The target is a sugar phosphate isomerase/epimerase from Paenibacillus.

Target sequence: MLRMRKEGNSSLKQSKSPGWKYSICSTGLKSKSFLEVLDAAQSLSLDGVELWSQHLEDFLGQGGTLEEARELLMARGLQVPAIASYAYFSKSAEDIREDMNQIGRAAELAQGVGSPRIRTFAGHVPSAHAGAEEWIQTMNGLGEASARCADAGIRLAVEIHNNTYVDRLDRIRALTQETGSASVELIYDPFNLYVDRQDPMPVLTELYPWISHVHFKNYLWDHQNWNLSEPVPVLQGDCEHRHLIAHLLASGYDGYISFEYFGDSCLSLARRSLAEIQTYLHHVLS

Starting minibinder sequence: MTEFERLAKEAVEAADRGELSEAELEFVEIMKFVLGPDGSADPNFEPTPEQLENLRAALAARR

Computed backbone of the complex, before any changes:
């Protein structure tokens, strides 16, 4: 039966965007201040900023407070879908203790600005280079870190990434099963799989229940001469995103799409990507 | 540790300290797709002369 009632005024309501929210990763603006990052996100009419923890630490070091940071975010209508931390849980025992301290601090920052999530890495080399003991060490570290975050009401999420322990489907699946009693979320970043010659779709389809946050970026990627690669809008790069977007829609994803571009092109590519994705969504949903 | 490995780690650290321009940050972040998020290099990675010189230039231009 054709959806006549759905096609009337109800159709227009159902063709609205999927309820996704949009942010940029401030790790792409490391030379900028906290305030400059917030103003940049506001200038693009974004819903949030995925904040590099150092942007907050620098603001605090210059006399700011977390209460002031939260007020500045609220005044601009910005949420913080994640605090981006650089921890790996895979180096020396001393480095792992420091990683744990950094995650604990990131949880305090997240509480202060109302962020529900911390982004971490799992490992600092390709999974093929991890021996069994190294793998177990990192899984135990992530499980302990996740439990510590949970005590603070904060979720820990591992970014899927080439040249880490979560660079292919079987290792990502293993992580979801091996971090102990505390669950760890995944941040889906399809280009990080594409750049390592992996198909991004199986990770999305098989591991969707653990995916709580999404990074989008894209390039015209030169596998032989990576320095000649060019960042481009998400729908114009070598990693096809349209079928990934269609799957996120079909799965009922309702979180953030966070654009992850770097430096001079960060804002322009986020703006162009957002506009193109919204046009594509209007087409597909209408 | 090769010259490239040492300079790559130094460049990632400089980026993390906010010492690089935005153009240099773009280059360093593309490099991390090959090396990993902390700039660790595969010991068998061999950069082109242009890649190595771009890295040297980014570090020389810090701040």
């Amino acid at each position: 039966m054709l959806r006549m009632r759905k096609e009337g005024n109800s159709s227009l309501k159902q063709s609205k965007s999927p309820g996704w929210k949009y942010s940029i990763c401030s790790t792409g603006l490391k030379s900028k201040s906290f305030l400059e990052v917030l103003d940049a996100a506001q200038s693009l009419s974004l819903d949030g900023v995925e904040l590099w923890s150092q942007h907050l630490e620098d603001f605090l070091g210059q006399g700011g407070t977390l209460e002031e940071a939260r007020e500045l975010l609220m005044a601009r209508g910005l949420q913080v879908p994640a605090i981006a931390s650089y921890a790996y849980f895979s180096k020396s025992a001393e480095d792992i203790r420091e990683d744990m301290n950094q995650i604990g601090r990131a949880a305090e920052l997240a509480q202060g600005v109302g962020s529900p999530r911390i982004r971490t890495f799992a490992g600092h080399v390709p999974s093929a280079h991890a021996g069994a003991e190294e793998w177990i060490q990192t899984m135990n570290g992530l499980g302990e870190a996740s439990a510590r975050c949970a005590d603070a009401g904060i979720r820990l999420a591992v970014e899927i990434h080439n040249n880490t322990y979560v660079d292919r489907l079987d290792r990502i699946r293993a992580l979801t099963q091996e971090t102990g009693s505390a669950s760890v979320e995944l941040i889906y970043d399809p280009f990080n799989l594409y750049v390592d010659r992996q198909d991004p779709m199986p990770v999305l389809t098989e591991l969707y229940p653990w995916i709580s946050h999404v990074h989008f970026k894209n390039y015209l990627w030169d596998h032989q001469n990576w320095n000649l690669s060019e960042p481009v809008p998400v729908l114009q790069g070598d990693c096809e995103h349209r079928h990934l977007i269609a799957h996120l829609l079909a799965s009922g994803y309702d979180g953030y799409i966070s654009f992850e571009y770097f430096g001079d092109s960060c804002l322009s590519l986020a703006r162009r990507s957002l506009a193109e994705i919204q046009t594509y969504l209007h087409h597909v949903l209408s | 540790m090769t010259e490239f490995e040492r300079l790559a780690k130094e460049a990632v650290e400089a980026a993390d300290r906010g010492e690089l321009s935005e153009a240099e940050l773009e280059f360093v972040e593309i490099m991390k797709f090959v090396l990993g998020p902390d700039g660790s290099a595969d010991p068998n990675f061999e950069p082109t002369p242009e890649q190595l010189e771009n890295l040297r230039a980014a570090l020389a231009a810090r701040r």

Every structure and effect on binding here is a prediction model's presumably reasonable guess, and none has been measured.

With E29D, predicted binding weakens sharply. In the starting design, E29 on the binder's second helix forms a salt bridge with target K30 and lies against target F262. Aspartate keeps the charge and the F262 contact, but gives up the salt bridge and hydrogen bonds to target Y219. Being one carbon shorter, it probably cannot reach the lysine as well. Binder F27 also comes away from target W226, and new packing elsewhere does not compensate. The starting sequence remains the working design.

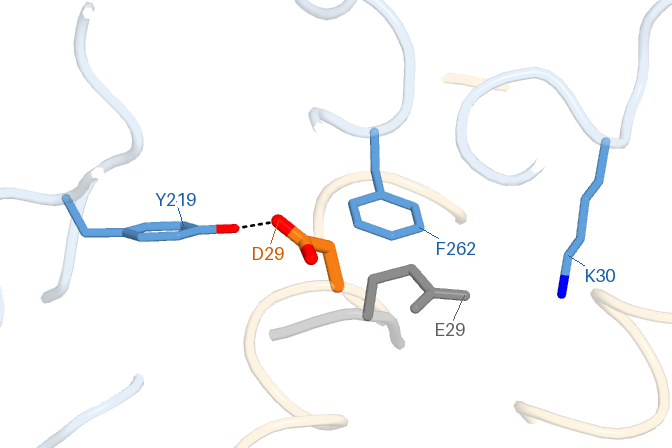
E29D beside target K30, Y219 and F262, with the old side chain in gray, the new one in orange and target residues in blue. Here and below, any dashes link polar atoms that lie close in one sampled model; a bond that most other predictions lack is treated as absent in the text.

The L20Q+E22Y+F33Y+T48S design is predicted to be a much poorer binder. The model cannot place it reliably on the target, so only the old contacts offer clues. Binder L20 and T48 are loop residues that only graze the target, whereas E22 forms a salt bridge with target K32, and F33 sits among target F191, K217, Y219 and W221. Losing the charge at 22 or adding a hydroxyl at 33 could each be costly, but the swaps cannot be separated. None is kept.

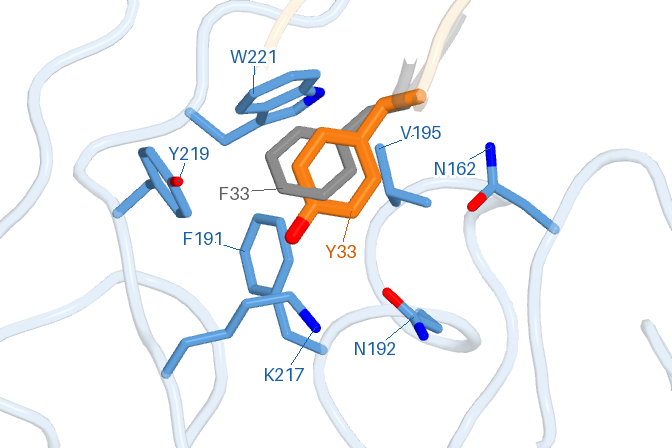
F33Y with target N162, F191, N192, V195, K217, Y219 and W221.

Compared with the working design, I30F produces far looser predicted binding. Binder I30, on the second helix, rests on the target aromatics Y219, W221 and W226. Phenylalanine touches the same rings and reaches target S229 too, but binder Q51 loses its hydrogen bond to target N227, and binder E22 leaves target G263. The larger ring may prop the binder out of position, even in surroundings that suit a hydrophobic residue. I30 stays.

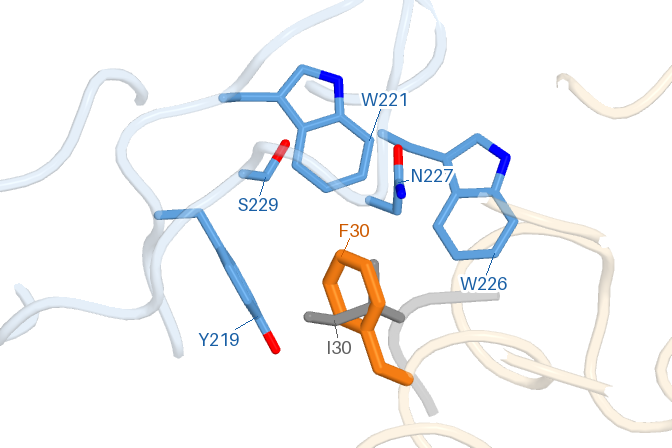
I30F with target Y219, W221, W226, N227 and S229.

In the D16Q+A23N+L25Q+G36L design, the binder's modelled hold on the target is weaker. Before the swaps, D16 on the first helix forms a salt bridge with target K30, and L25 on the second packs against that same lysine. The glutamines preserve neither interaction, and binder E29 loses its bridge to K30 as well. Binder N23 finds no lasting partner, while L36 in the loop picks up target V125. The loosened grip on K30 is a plausible cause, though no single swap can be blamed. The working design is unchanged.

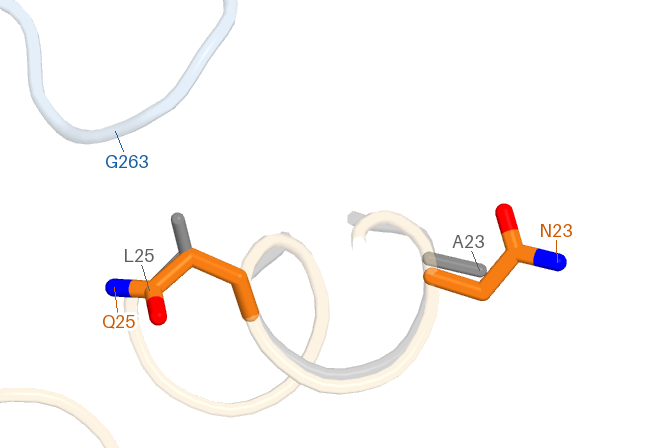
L25Q and A23N with target G263, the old binder laid onto the new pose.

The model estimates that D16E+E29Q+M31F+F33P greatly diminishes binding, and it finds no trustworthy placement for this design. In the working design, binder D16 and E29 pair with target K30, M31 lies on target W226, and the backbone of F33 hydrogen bonds to target N162 and N163. Glutamine removes the charge at 29, and proline at 33 is likely to distort the helix near those backbone bonds. Either could contribute, as could the other swaps, and all are dropped.

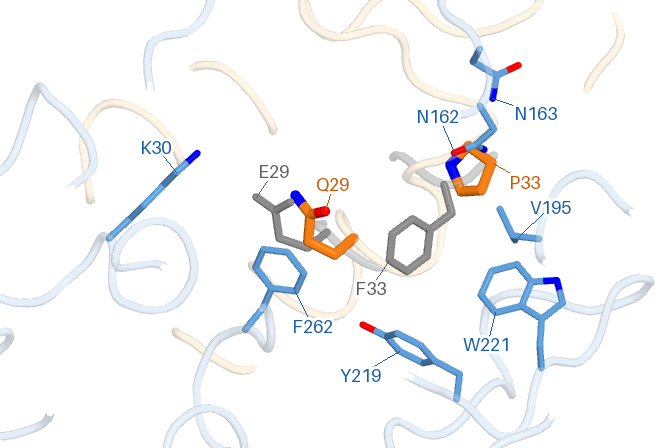
F33P and E29Q laid onto the earlier design's pose, with target K30, N162, N163, V195, Y219, W221 and F262.

As for F4E+E29D+F33E+G36P, predicted binding suffers badly, again without a dependable pose. Binder F4 and G36 originally just brush target W226 and N163, respectively. The set includes E29D, already damaging alone, and puts a carboxylate at 33 where a ring lay among largely aromatic target side chains. Burying that charge is probably unfavorable, but its share of the loss is unknown. These swaps are also set aside.

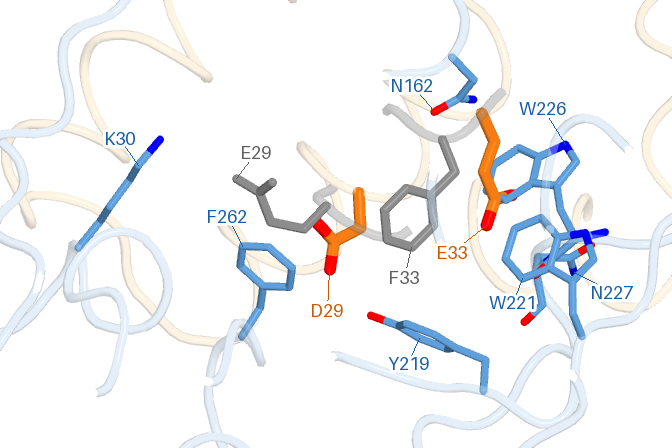
F33E and E29D laid onto the earlier design's pose, with target K30, N162, Y219, W221, W226, N227 and F262.

With F4L, binding is expected to weaken. F4, on the binder's first helix, makes only glancing contact with target W226, and leucine makes no steady contact at all. Farther away, the salt bridge from binder E29 to target K30 and the hydrogen bond from binder Q51 to target N227 disappear. The phenylalanine may help hold the binder's helices in the arrangement those contacts need. F4 is retained.

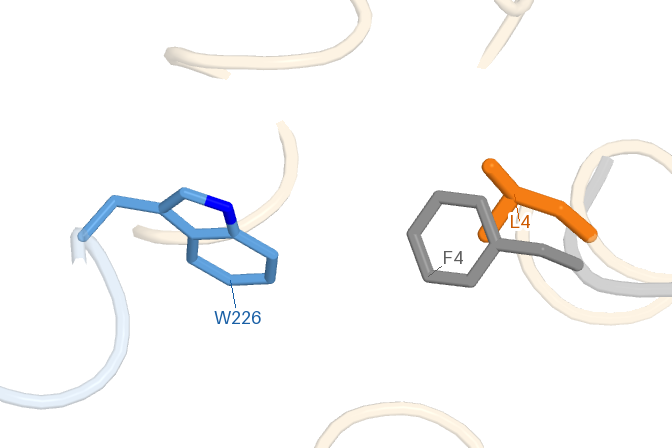
F4L with target W226.

The F33L design is predicted to be an improved binder. Phenylalanine at this second-helix position packs against target F191, K217, Y219 and W221, with backbone hydrogen bonds to target N162 and N163. In this model, leucine keeps only Y219, W221 and the bond to N162, so the contacts do not explain the gain. Perhaps a smaller side chain that is still hydrophobic fits the site with less strain. F33L becomes the working design.

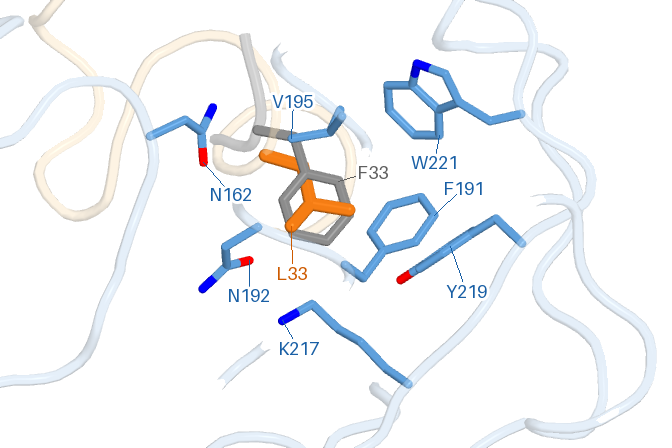
F33L with target N162, F191, N192, V195, K217, Y219 and W221.

Set against this new working design, D42P gives roughly equivalent predicted binding. D42, in the binder loop after the second helix, has no regular partner on the target. Proline lightly touches target N163, and the neighboring binder P43 settles against target H129. The loop evidently tolerates a more rigid, uncharged residue, but these peripheral contacts seem to add little. The swap is not adopted here.

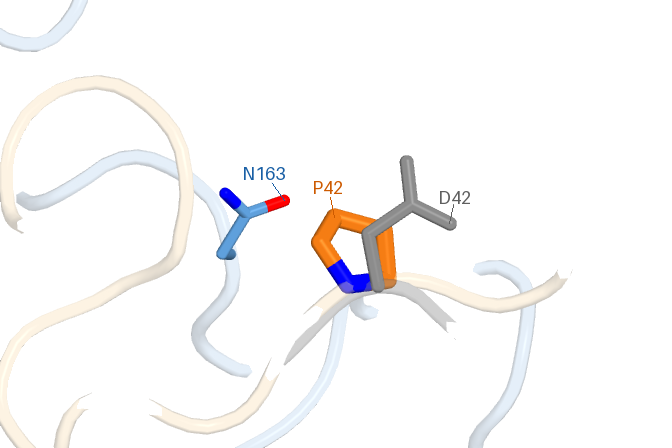
D42P with target N163.

In the V28A design, the predicted hold on the target is much weaker. Neither valine nor alanine at this second-helix position makes steady contact with the target, yet binder Q51, on the third helix, loses its hydrogen bond and packing with target N227. The effect is presumably indirect: valine may provide internal packing that positions the helices, and alanine would leave a gap. V28 stays.

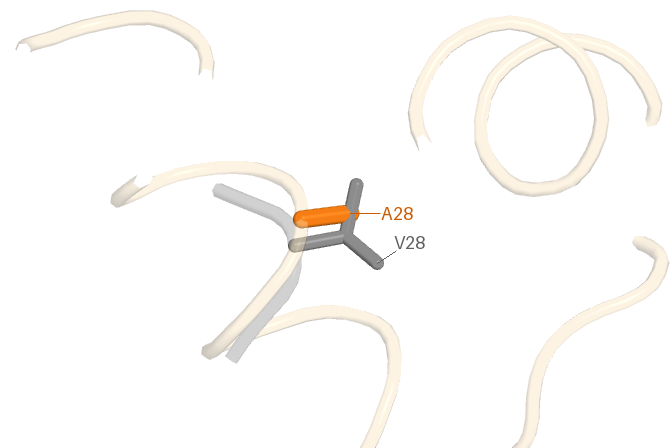
V28A, with no target residue close enough to be drawn.

The model estimates that E29D+I30T+L33Q+N54Q reduces binding. Binder D29 again lacks the salt bridge to target K30, and T30 keeps target W221 and W226 but loses Y219. Binder Q33 also leaves Y219, while touching target F191 and hydrogen bonding to target N192. On the third helix, Q54 forms a hydrogen bond to target N227, which asparagine barely reached. The new bonds may not repay the lost salt bridge and the added polarity against the aromatic patch, though the individual effects are unresolved. The working design still carries only F33L.

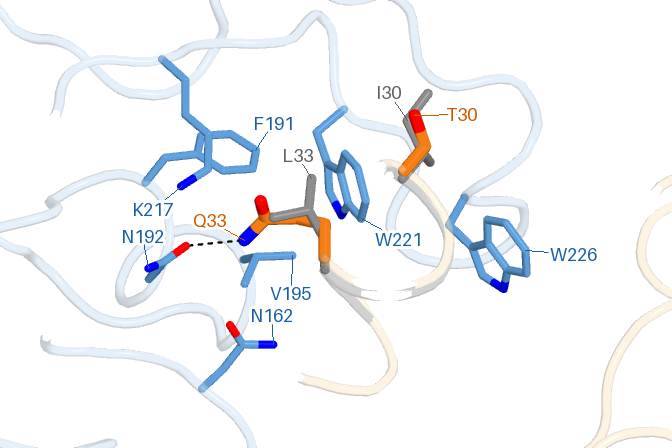
L33Q and I30T with target N162, F191, N192, V195, K217, W221 and W226.

As for S21T+I30V+D42P+N54Q, predicted binding improves. Binder V30 stays hydrophobic and keeps target Y219 and W221, giving up isoleucine's contact with W226. In the binder loop, P42 now packs against target P126 and N163, and P43 against target H129. Binder Q54 again reaches target N227 with a hydrogen bond, while position 21 has no steady target contact before or after. D42P alone made little difference, so the gain may come from the other swaps or from the combination. All four enter the working design.

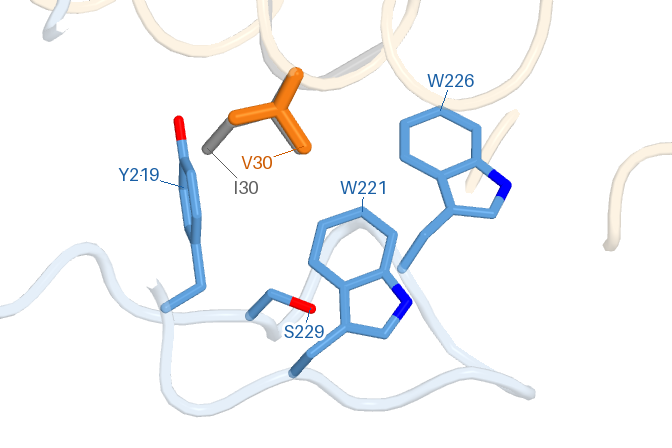
I30V with target Y219, W221, W226 and S229.

With Q54E, predicted binding holds about steady. Glutamine and glutamate at this third-helix position both hydrogen bond to target N227. They are the same length and can each accept a hydrogen bond, which suggests that reach matters more than charge here. The working design keeps Q54.

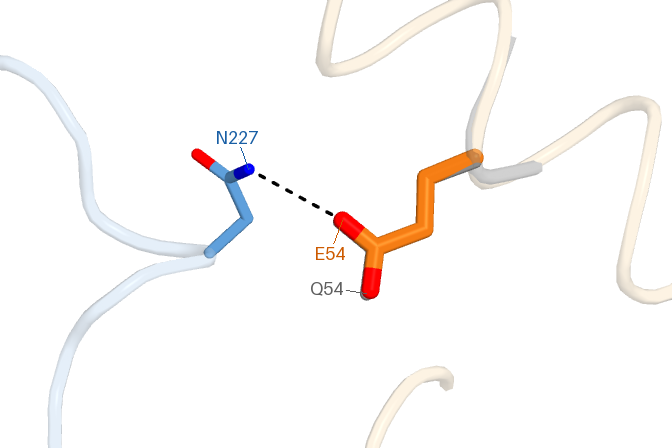
Q54E with target N227.

The V34L design is predicted to be a poorer binder. V34, at the end of the binder's second helix, packs against target W221 and W226 while its backbone hydrogen bonds to target N162 and N163. Leucine loses W221 and the bond to N162. Binder L33 also slips off target F191 and binder P42 off target N163, although binder V30 gains W226. The longer side chain probably displaces this tightly fitted helix end, and V34 is kept.

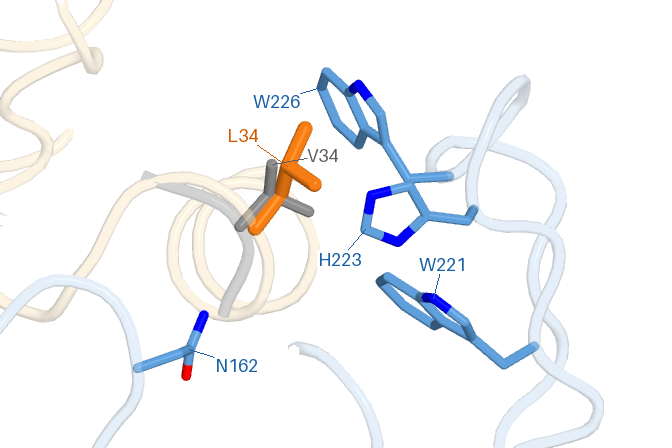
V34L with target N162, W221, H223 and W226.

The best design overall carries S21T+I30V+F33L+D42P+N54Q. It is predicted to bind far better than the start, with a confidently modelled interface.

Final sequence: MTEFERLAKEAVEAADRGELTEAELEFVEVMKLVLGPDGSAPPNFEPTPEQLEQLRAALAARR

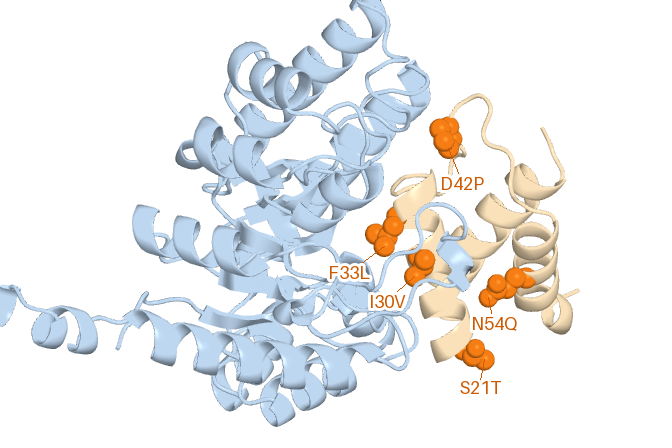
The final complex, with the target in pale blue, the binder in pale orange and side chains that differ from the start as orange spheres.

The predictions favor a binder whose second helix lays compact hydrophobic side chains on the target's F191, Y219, W221 and W226. Leucine at 33 and valine at 34 suit this patch, as does valine or isoleucine at 30, with backbone hydrogen bonds to target N162 and N163 securing the helix end. Binder F27 and M31 add cover for W226. Extra bulk at 30 or 34 is disfavored, and polar residues at 30 or 33 appear only in poorer designs, though always alongside other swaps.

Around that patch, the favored designs pair acidic residues with target lysines: binder D16 and E29 with K30, E22 with K32, and D38 with K91. Position 29 appears to need glutamate's full length. Binder Q51 and either glutamine or glutamate at 54 hydrogen bond to target N227, while loop prolines 37, 42 and 43 add packing. The predictions also favor leaving binder F4 and V28 at full size, since shrinking either weakens modelled binding despite their having little or no contact with the target.